# Fitting a minibinder to a bacterial glutaredoxin domain

How can one small protein satisfy greasy side chains, exposed backbone and charges of both signs, all close together? That is the problem posed by this site on a bacterial glutaredoxin domain-containing protein. Computation, rather than experiment, supplies every structure and binding outcome described here.

Target sequence: MAGKCKVEVFSAGCPACKEAIEMINRVGGEDVEVIVLDMNDPEIAEKAKKLGVRCAPAVAVNGTLADCCQECGPDEEIIRKVLEMNR

Starting binder, 92 residues: SRRRRRVVRALREVAERYDAAVIADADGNIIFLVEDSGELEELARDVAEALREELSEEDVRRIAEAVRRVGEGVVSIRLGEGEVEVEVAARR

Here is the predicted structure of the unmutated complex.
């Protein structure tokens, strides 16, 4: 339905990817729809590359790649701010 | 691991010369994406050369053969404590 923030998580099947998904669900609750995209699938890897993804896990919010530049994986405070901005 | 970081770096250097890309993290699969099959033999050979110092002859051969087989698609590489695990998912 309209009003939910679409959060795409690009995953390579690692524990950090699972932790990122859990954190995003915790932070966003009912306001987010989390979609896990498996980069072992070529179409997904191409999508990730086009968005500028170099590391997994990587997170895009409403089609825009969130900043994960410090470590491969979304930072909770960065995600919280991005979700607030995309209400 | 240091070996994983060197492997990822070596693959990225090769990918920059081709229509290819590497997506990787601290663990999990190294995703080697091939977007154009026009230079697969050259790509496979350069991958083998780049990895010779980092992996066993057998593991290098296995990765290079996977690149030749993939055409366009993903070669998924997992560095473990034993043999390198390599899987191919061709686009289409």
């Amino acid at each position: 339905m309209a009003g939910k923030c679409k959060v795409e998580v690009f995953s390579a099947g690692c524990p950090a990817c699972k932790e990122a998904i859990e954190m995003i669900n915790r932070v966003g609750g009912e306001d987010v729809e989390v979609i896990v995209l498996d980069m072992n699938d070529p179409e997904i890897a191409e999508k990730a590359k086009k968005l500028g993804v170099r590391c997994a896990p990587a997170v895009a919010v409403n089609g825009t790649l969130a900043d994960c530049c410090q470590e491969c994986g979304p930072d909770e405070e960065i995600i919280r701010k991005v979700l607030e901005m995309n209400r | 691991s240091r070996r994983r970081r060197r492997v990822v770096r070596a693959l990225r250097e090769v990918a920059e010369r081709y229509d290819a890309a590497v997506i990787a993290d601290a663990d999990g699969n190294i995703i080697f994406l091939v977007e154009d099959s026009g230079e697969l033999e050259e790509l496979a050979r350069d991958v083998a050369e780049a990895l010779r110092e980092e992996l066993s002859e057998e593991d290098v051969r296995r990765i290079a053969e996977a690149v030749r087989r993939v055409g366009e698609g993903v070669v998924s590489i997992r560095l473990g404590e034993g043999e390198v695990e390599v899987e191919v998912a061709a686009r289409r």

Target loops present the nonpolar M39 and V53, the cysteines C14 and C55, and the charged R54. A neighboring target helix carries P42, A45 and the oppositely charged E46 and K49. The binder approaches mainly with its strands.

Each mutant is built on, and compared with, the best sequence so far, called the working design. Changes are always in the binder, and target residues are identified as such.

## 1. I23D

Which is predicted to bind more strongly, the I23D mutant or the starting design?

Result: The starting design, by far. I23, in the first strand, nestles among target M39, V53, R54 and C55. With aspartate, no reliable binding arrangement emerges. Burying a charge in this largely nonpolar patch probably costs too much.

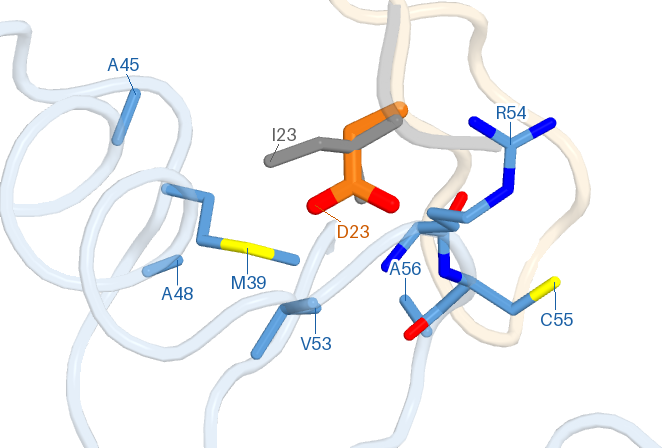
I23D laid onto the earlier design's pose near target M39, V53, R54 and C55, with the old side chain gray, the new one orange and target residues blue. Only one of the repeated predictions is pictured each time, with dashes for its possible hydrogen bonds; a bond that most other predictions lack is treated as absent in the text.

## 2. A21E and A24S

Do A21E and A24S send predicted binding up, down or nowhere?

Result: Sharply up. Both lie in the first strand. E21 keeps alanine's contact with target K49, where a negative charge should be welcome. S24 retains the backbone hydrogen bond to target R54 and adds one to target A56, perhaps securing the strand. Neither change can take sole credit, and both enter the working design.

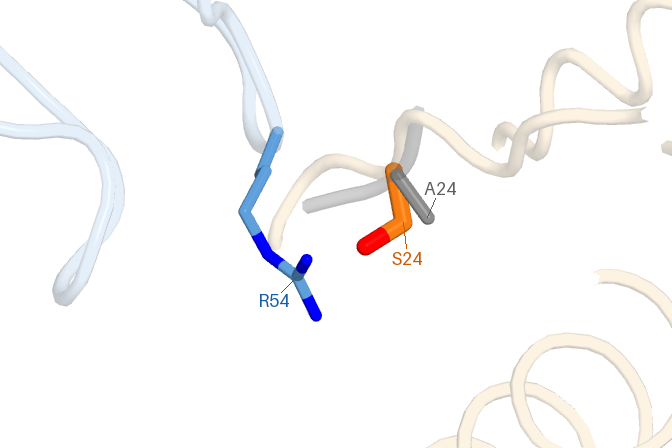
A24S beside target R54.

## 3. V22T and A89I

What verdict describes the predicted effect of V22T with A89I?

Result: Decline, and a steep one. Position 22 in the first strand only grazes target R54 before and after, while position 89 in the fourth stays against target P42. However, I23 loses target V53, and I31 loses target A12 and M39. Either change might shift how the sheet sits.

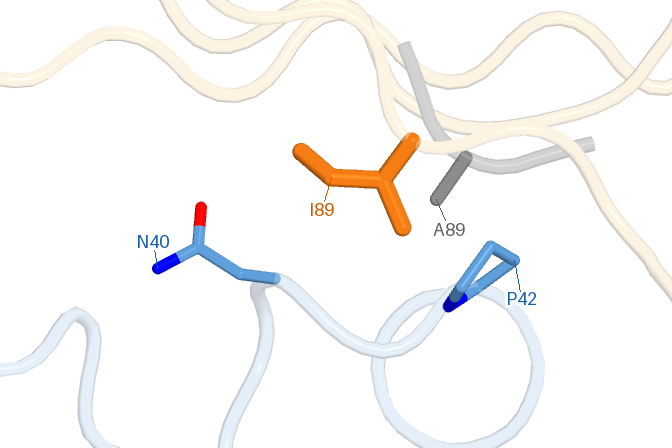
A89I near target N40 and P42.

## 4. D25V and D27N

How does the mutant carrying D25V and D27N compare with the working design in predicted affinity?

Result: It falls far short. These loop positions keep their contacts around target C14, and V25 even reaches target A12. Yet N29 and I31 lose target A12, and I23 loses target V53. Removing both aspartates may reshape the loop at its neighbors' expense.

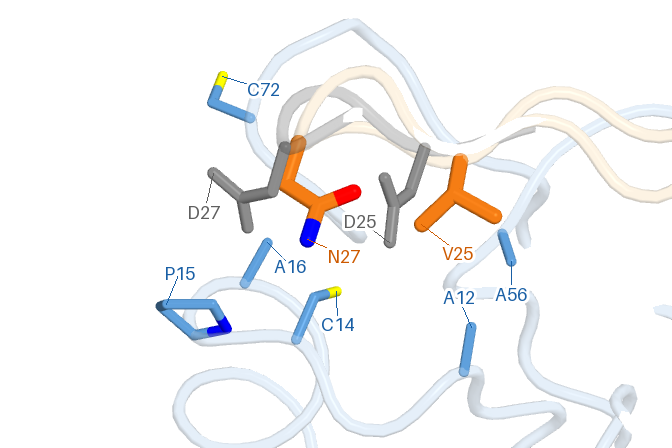
D25V and D27N near target A12, C14 and A56.

## 5. R12A and I23V

How tightly is the mutant with R12A and I23V expected to bind?

Result: Far more weakly than the working design. R12, in the first helix, hydrogen-bonds to the backbone of target R54 despite their shared charge. Alanine cannot make that side-chain bond, and valine trims I23. No dependable complex is found, and this pair alone cannot show which change matters.

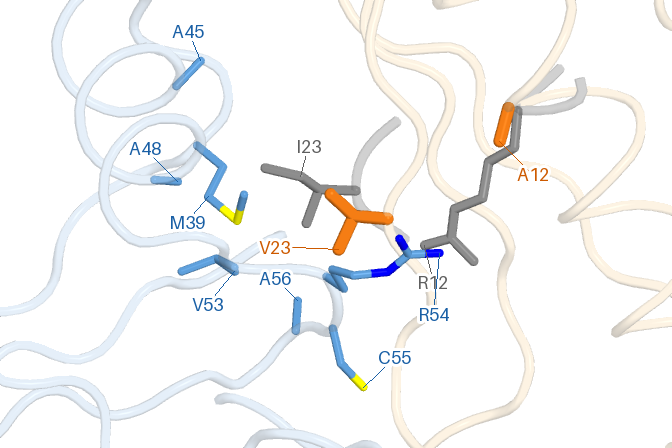
R12A and I23V near target M39, V53, R54 and C55.

## 6. D27V and G73F

What is the computed verdict on D27V with G73F?

Result: Strongly unfavorable. Loop residue D27 rests against target C14, and G73 in the third strand skims target P42. The mutant cannot be placed with confidence. Lost loop polarity or a bulky ring in place of glycine could be responsible.

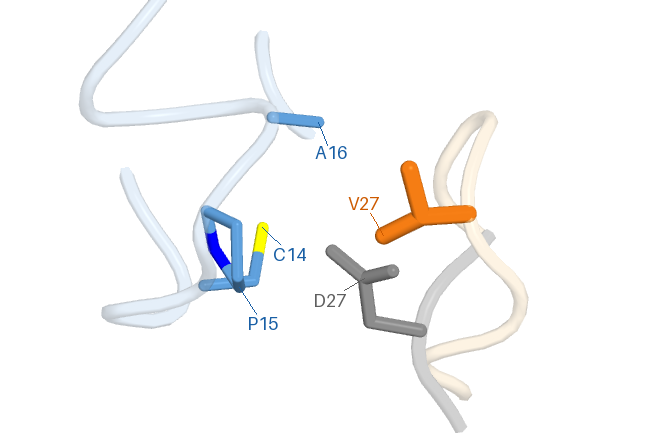
D27V near target C14, P15 and A16.

## 7. E21R and S76V

Which ranks higher for predicted binding, the working design or the mutant with E21R and S76V?

Result: The working design, by a wide margin. E21 lies against target K49, and S76 in the third strand hydrogen-bonds to target N40. The mutant has no trustworthy placement. Arginine may repel the lysine, and valine lacks serine's hydroxyl, so both changes are suspect.

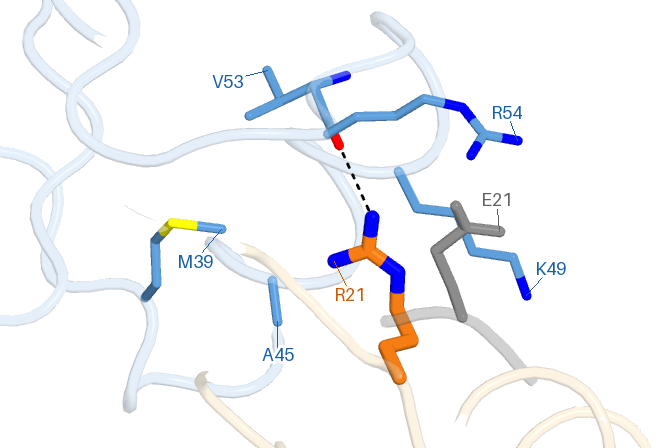
E21R near target K49 and R54.

## 8. D25N

Is predicted binding up, down or flat with D25N?

Result: Far down. D25 touches target C14 and A56. Asparagine gains a hydrogen bond to the A56 backbone but leaves C14, as does D27, while N29 and I31 lose target A12. In this design, the aspartate may help position the whole loop.

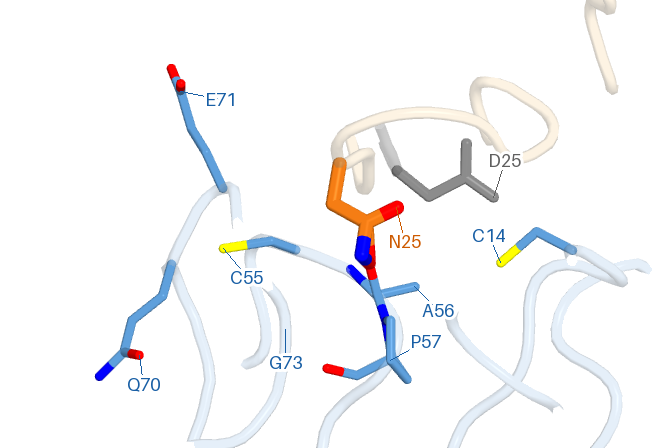
D25N near target C14, C55 and A56.

## 9. R12K and I23L

What do R12K and I23L do to modelled binding?

Result: Deterioration, on a large scale. The mutant yields no convincing complex, although both changes look conservative. Lysine may not reproduce arginine's bond to the target R54 backbone, and leucine's different branching may fit poorly between target M39 and V53.

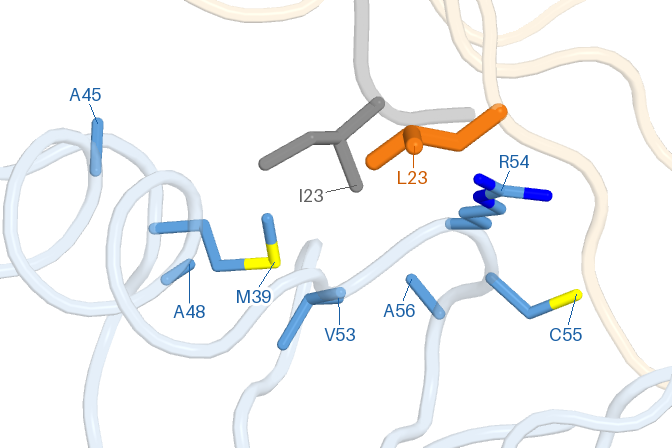
I23L near target M39, V53, R54 and C55.

## 10. E35V

How does E35V measure up to the working design in predicted affinity?

Result: It outperforms it, and E35V is carried forward. E35, in the second strand, forms a salt bridge with target K49 but sits near the negative target E46. V35 makes no lasting contact. Instead, D19 pairs with target K49, E21 pairs with target R54, and I23 reaches target A48, while D25 and D27 loosen from target C14.

I30, F32, V34 and D36 now face the target, much as N29, I31, L33 and E35 do in the starting design. The strand seems to slide by one residue, so the gain may come from reseating the interface.

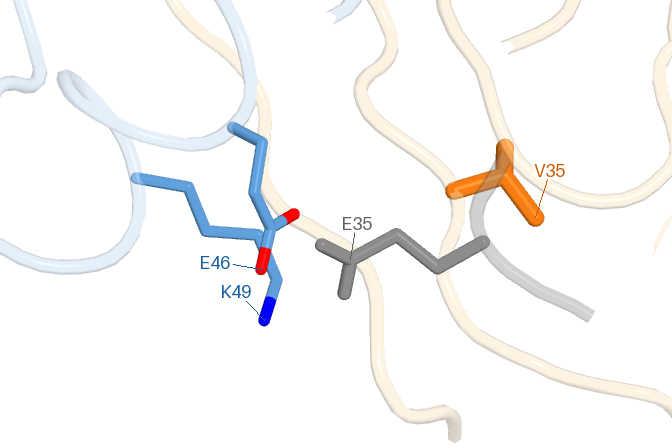
E35V near target E46 and K49.

## 11. E21D and D25N

How is the mutant with E21D and D25N expected to bind?

Result: Much as the working design does, so neither change is kept. The shorter D21 trades a salt bridge with target R54 for one with target K49. Position 25 now only brushes the target with either residue, which may explain why asparagine is tolerated here, unlike in mutant 8.

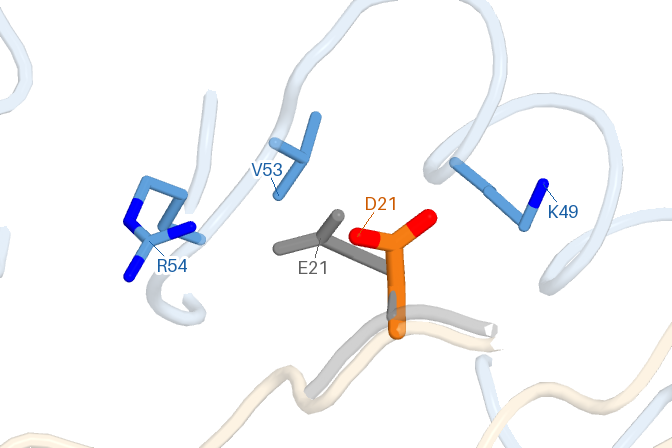
E21D near target K49 and R54.

## 12. I23M and D36F

What verdict do the predictions give on I23M with D36F?

Result: Unfavorable, with much weaker binding. M23 keeps most of isoleucine's neighbors but loses target A48. Loop residue D36 forms a salt bridge with target K49, whereas F36 finds no stable partner. E21 and V34 also lose that lysine, suggesting a looser grip on the target helix.

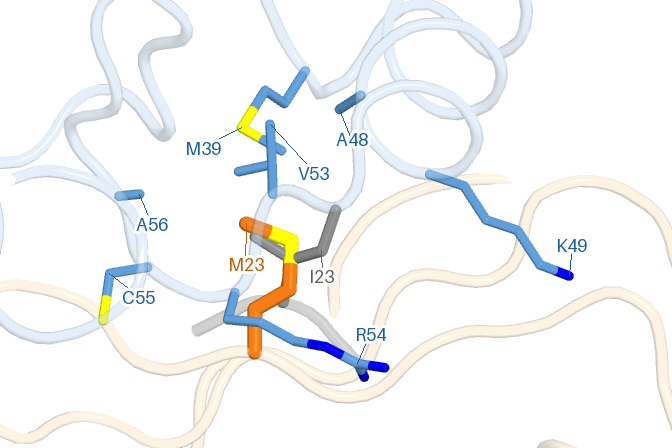
I23M near target M39, A48, V53 and C55.

## 13. I23V and I30V

Which is predicted to bind more strongly, the mutant with I23V and I30V or the working design?

Result: Neither; they look equivalent, and the working design stays. V23 gives up target A48 but holds the rest of the patch, and V30 still meets target A12. This tolerance points toward R12A as the trouble in mutant 5, although the background sequence differs.

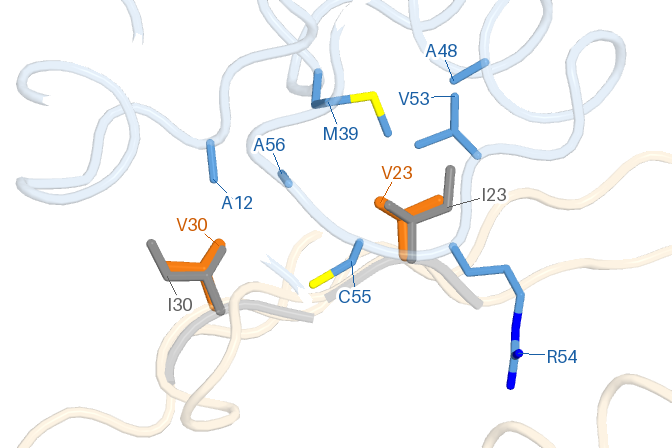
I23V and I30V near target A12, M39, A48 and V53.

## 14. S24P and A89R

Up, down or flat: where do S24P and A89R take computed binding?

Result: Flat, so neither is adopted. Proline has no backbone NH, and P24 loses the hydrogen bond to target R54. It keeps the one to target A56 and leans on target C55, while A26 adds a backbone bond to A56, perhaps compensating. R89 touches target P42, as alanine does.

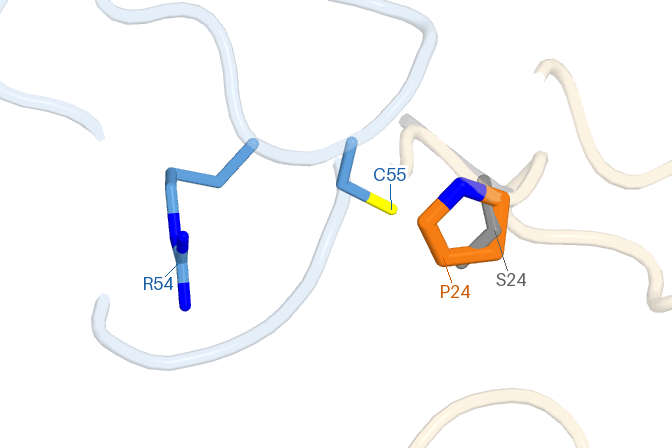
S24P beside target R54 and C55.

## 15. D36H

Which verdict sums up the predicted effect of D36H?

Result: Decline. Histidine ends the proximity of like charges between D36 and target E46, but also forfeits the salt bridge to target K49. E21 loses its bridge to target R54, and R91 switches from target E46 to E43. The aspartate seems worth its awkward neighbor.

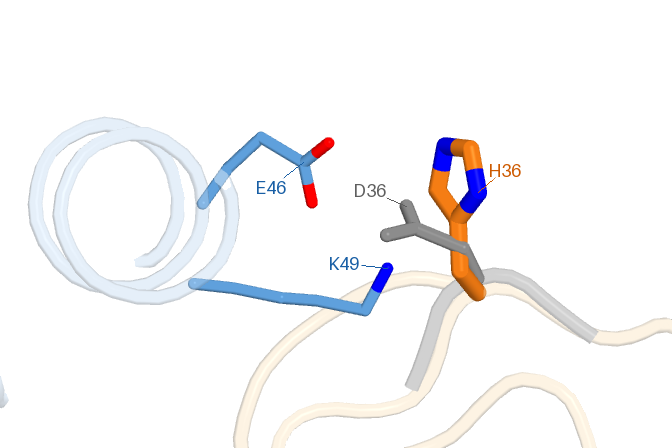
D36H near target E46 and K49.

## 16. S24R

Where does S24R stand against the working design in expected affinity?

Result: It falls far short. The backbone bonds to target R54 and A56 survive, but R12 loses its hydrogen bond to R54, E21 its salt bridge there, and I23 its contact with target A48. Another long, positive side chain may crowd or repel the target arginine.

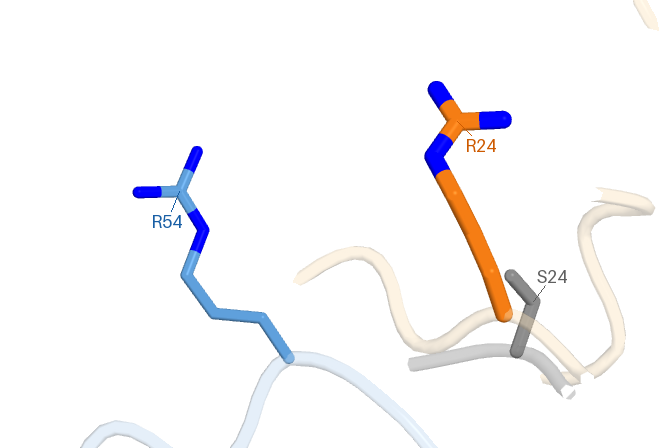
S24R beside target R54.

## 17. E21D

How is the mutant with E21D alone predicted to bind?

Result: About as the working design does, so E21 stays. The salt bridge again moves from target R54 to K49, and either partner appears to serve. This also suggests that D25N has little effect in mutant 11.

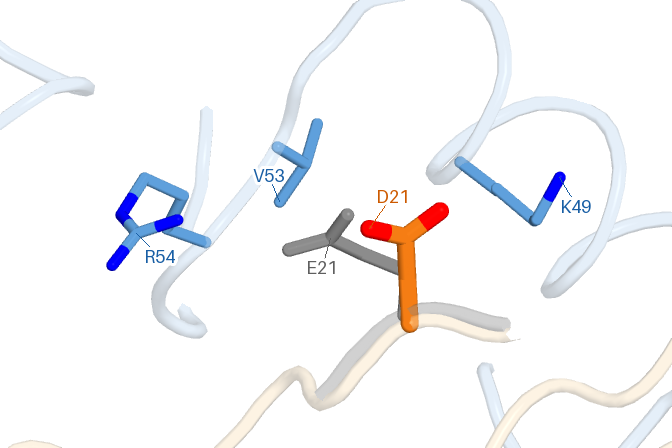
E21D near target K49, V53 and R54.

## 18. V22W and F32M

What is the modelled verdict on V22W with F32M?

Result: Strongly unfavorable. W22 scarcely reaches target R54, just like valine. In the second strand, M32 keeps the ring's contacts with target A12 and M39 but loses target N40. R12 and E21 also lose their bonds to target R54, and D19 its bridge to target K49. Either change could be unsettling the sheet.

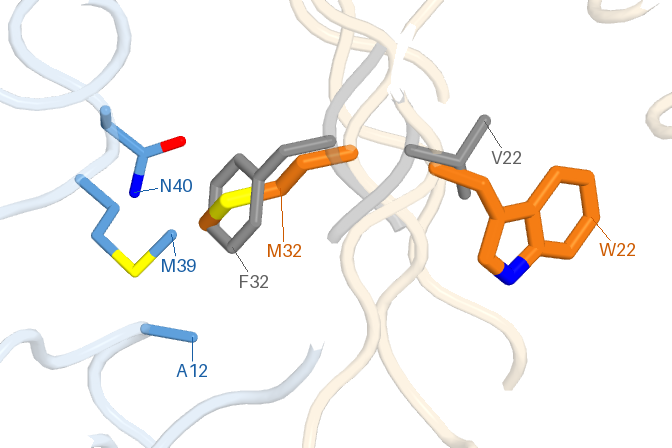
V22W and F32M with target A12, M39 and N40.

## 19. A20W

Which should bind more strongly in the predictions, A20W or the working design?

Result: The working design. Position 20, in the first strand, only grazes target K49 with either side chain. The contacts do not explain the loss.

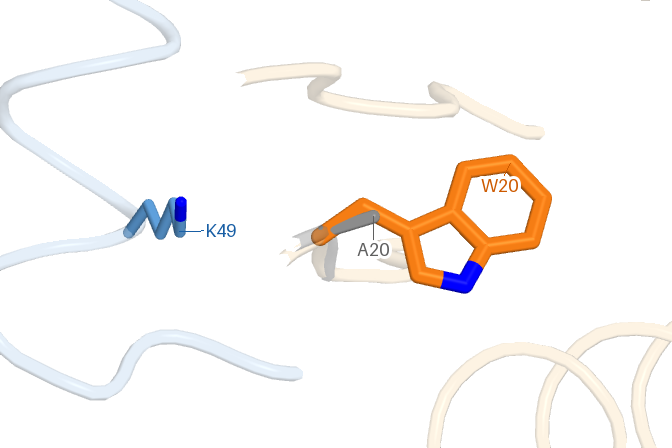
A20W near target K49.

## The resulting design

Mutant 10, carrying A21E, A24S and E35V, is the best overall. It is predicted to bind far better than the start, with a confidently modelled interface.

Final sequence: SRRRRRVVRALREVAERYDAEVISDADGNIIFLVVDSGELEELARDVAEALREELSEEDVRRIAEAVRRVGEGVVSIRLGEGEVEVEVAARR

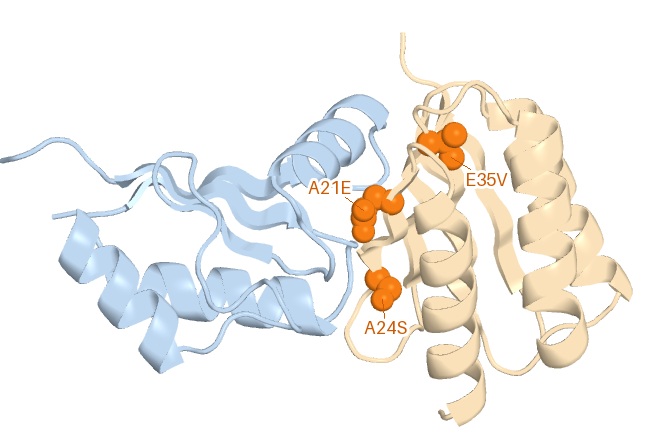
The whole final complex, with the target pale blue, the binder pale orange and side chains that differ from the start as orange spheres.

## What does this target want?

The predictions favor a branched, nonpolar side chain at binder position 23, isoleucine or possibly valine, against target M39, V53 and C55. Beside it, position 24 bonds to the backbone of target R54 and A56, with serine preferred to arginine. The favored design extends its nonpolar contacts through I30, F32, V34 and V74, spanning target A12, M39, P42 and A45.

Around this center, the predictions favor acids facing target K49 and R54: D19, D36, and either glutamate or aspartate at 21. Valine is preferred to glutamate at 35, apparently through an indirect effect. R12 and S76 supply hydrogen bonds to target R54 and N40, though neither is tested alone, and R91 pairs with target E46.

The predictions argue against aspartate at 23, arginine at 24, tryptophan at 20 and loss of the acid at 36. They also favor judging each change in its context, since one that adds a contact can cost others nearby.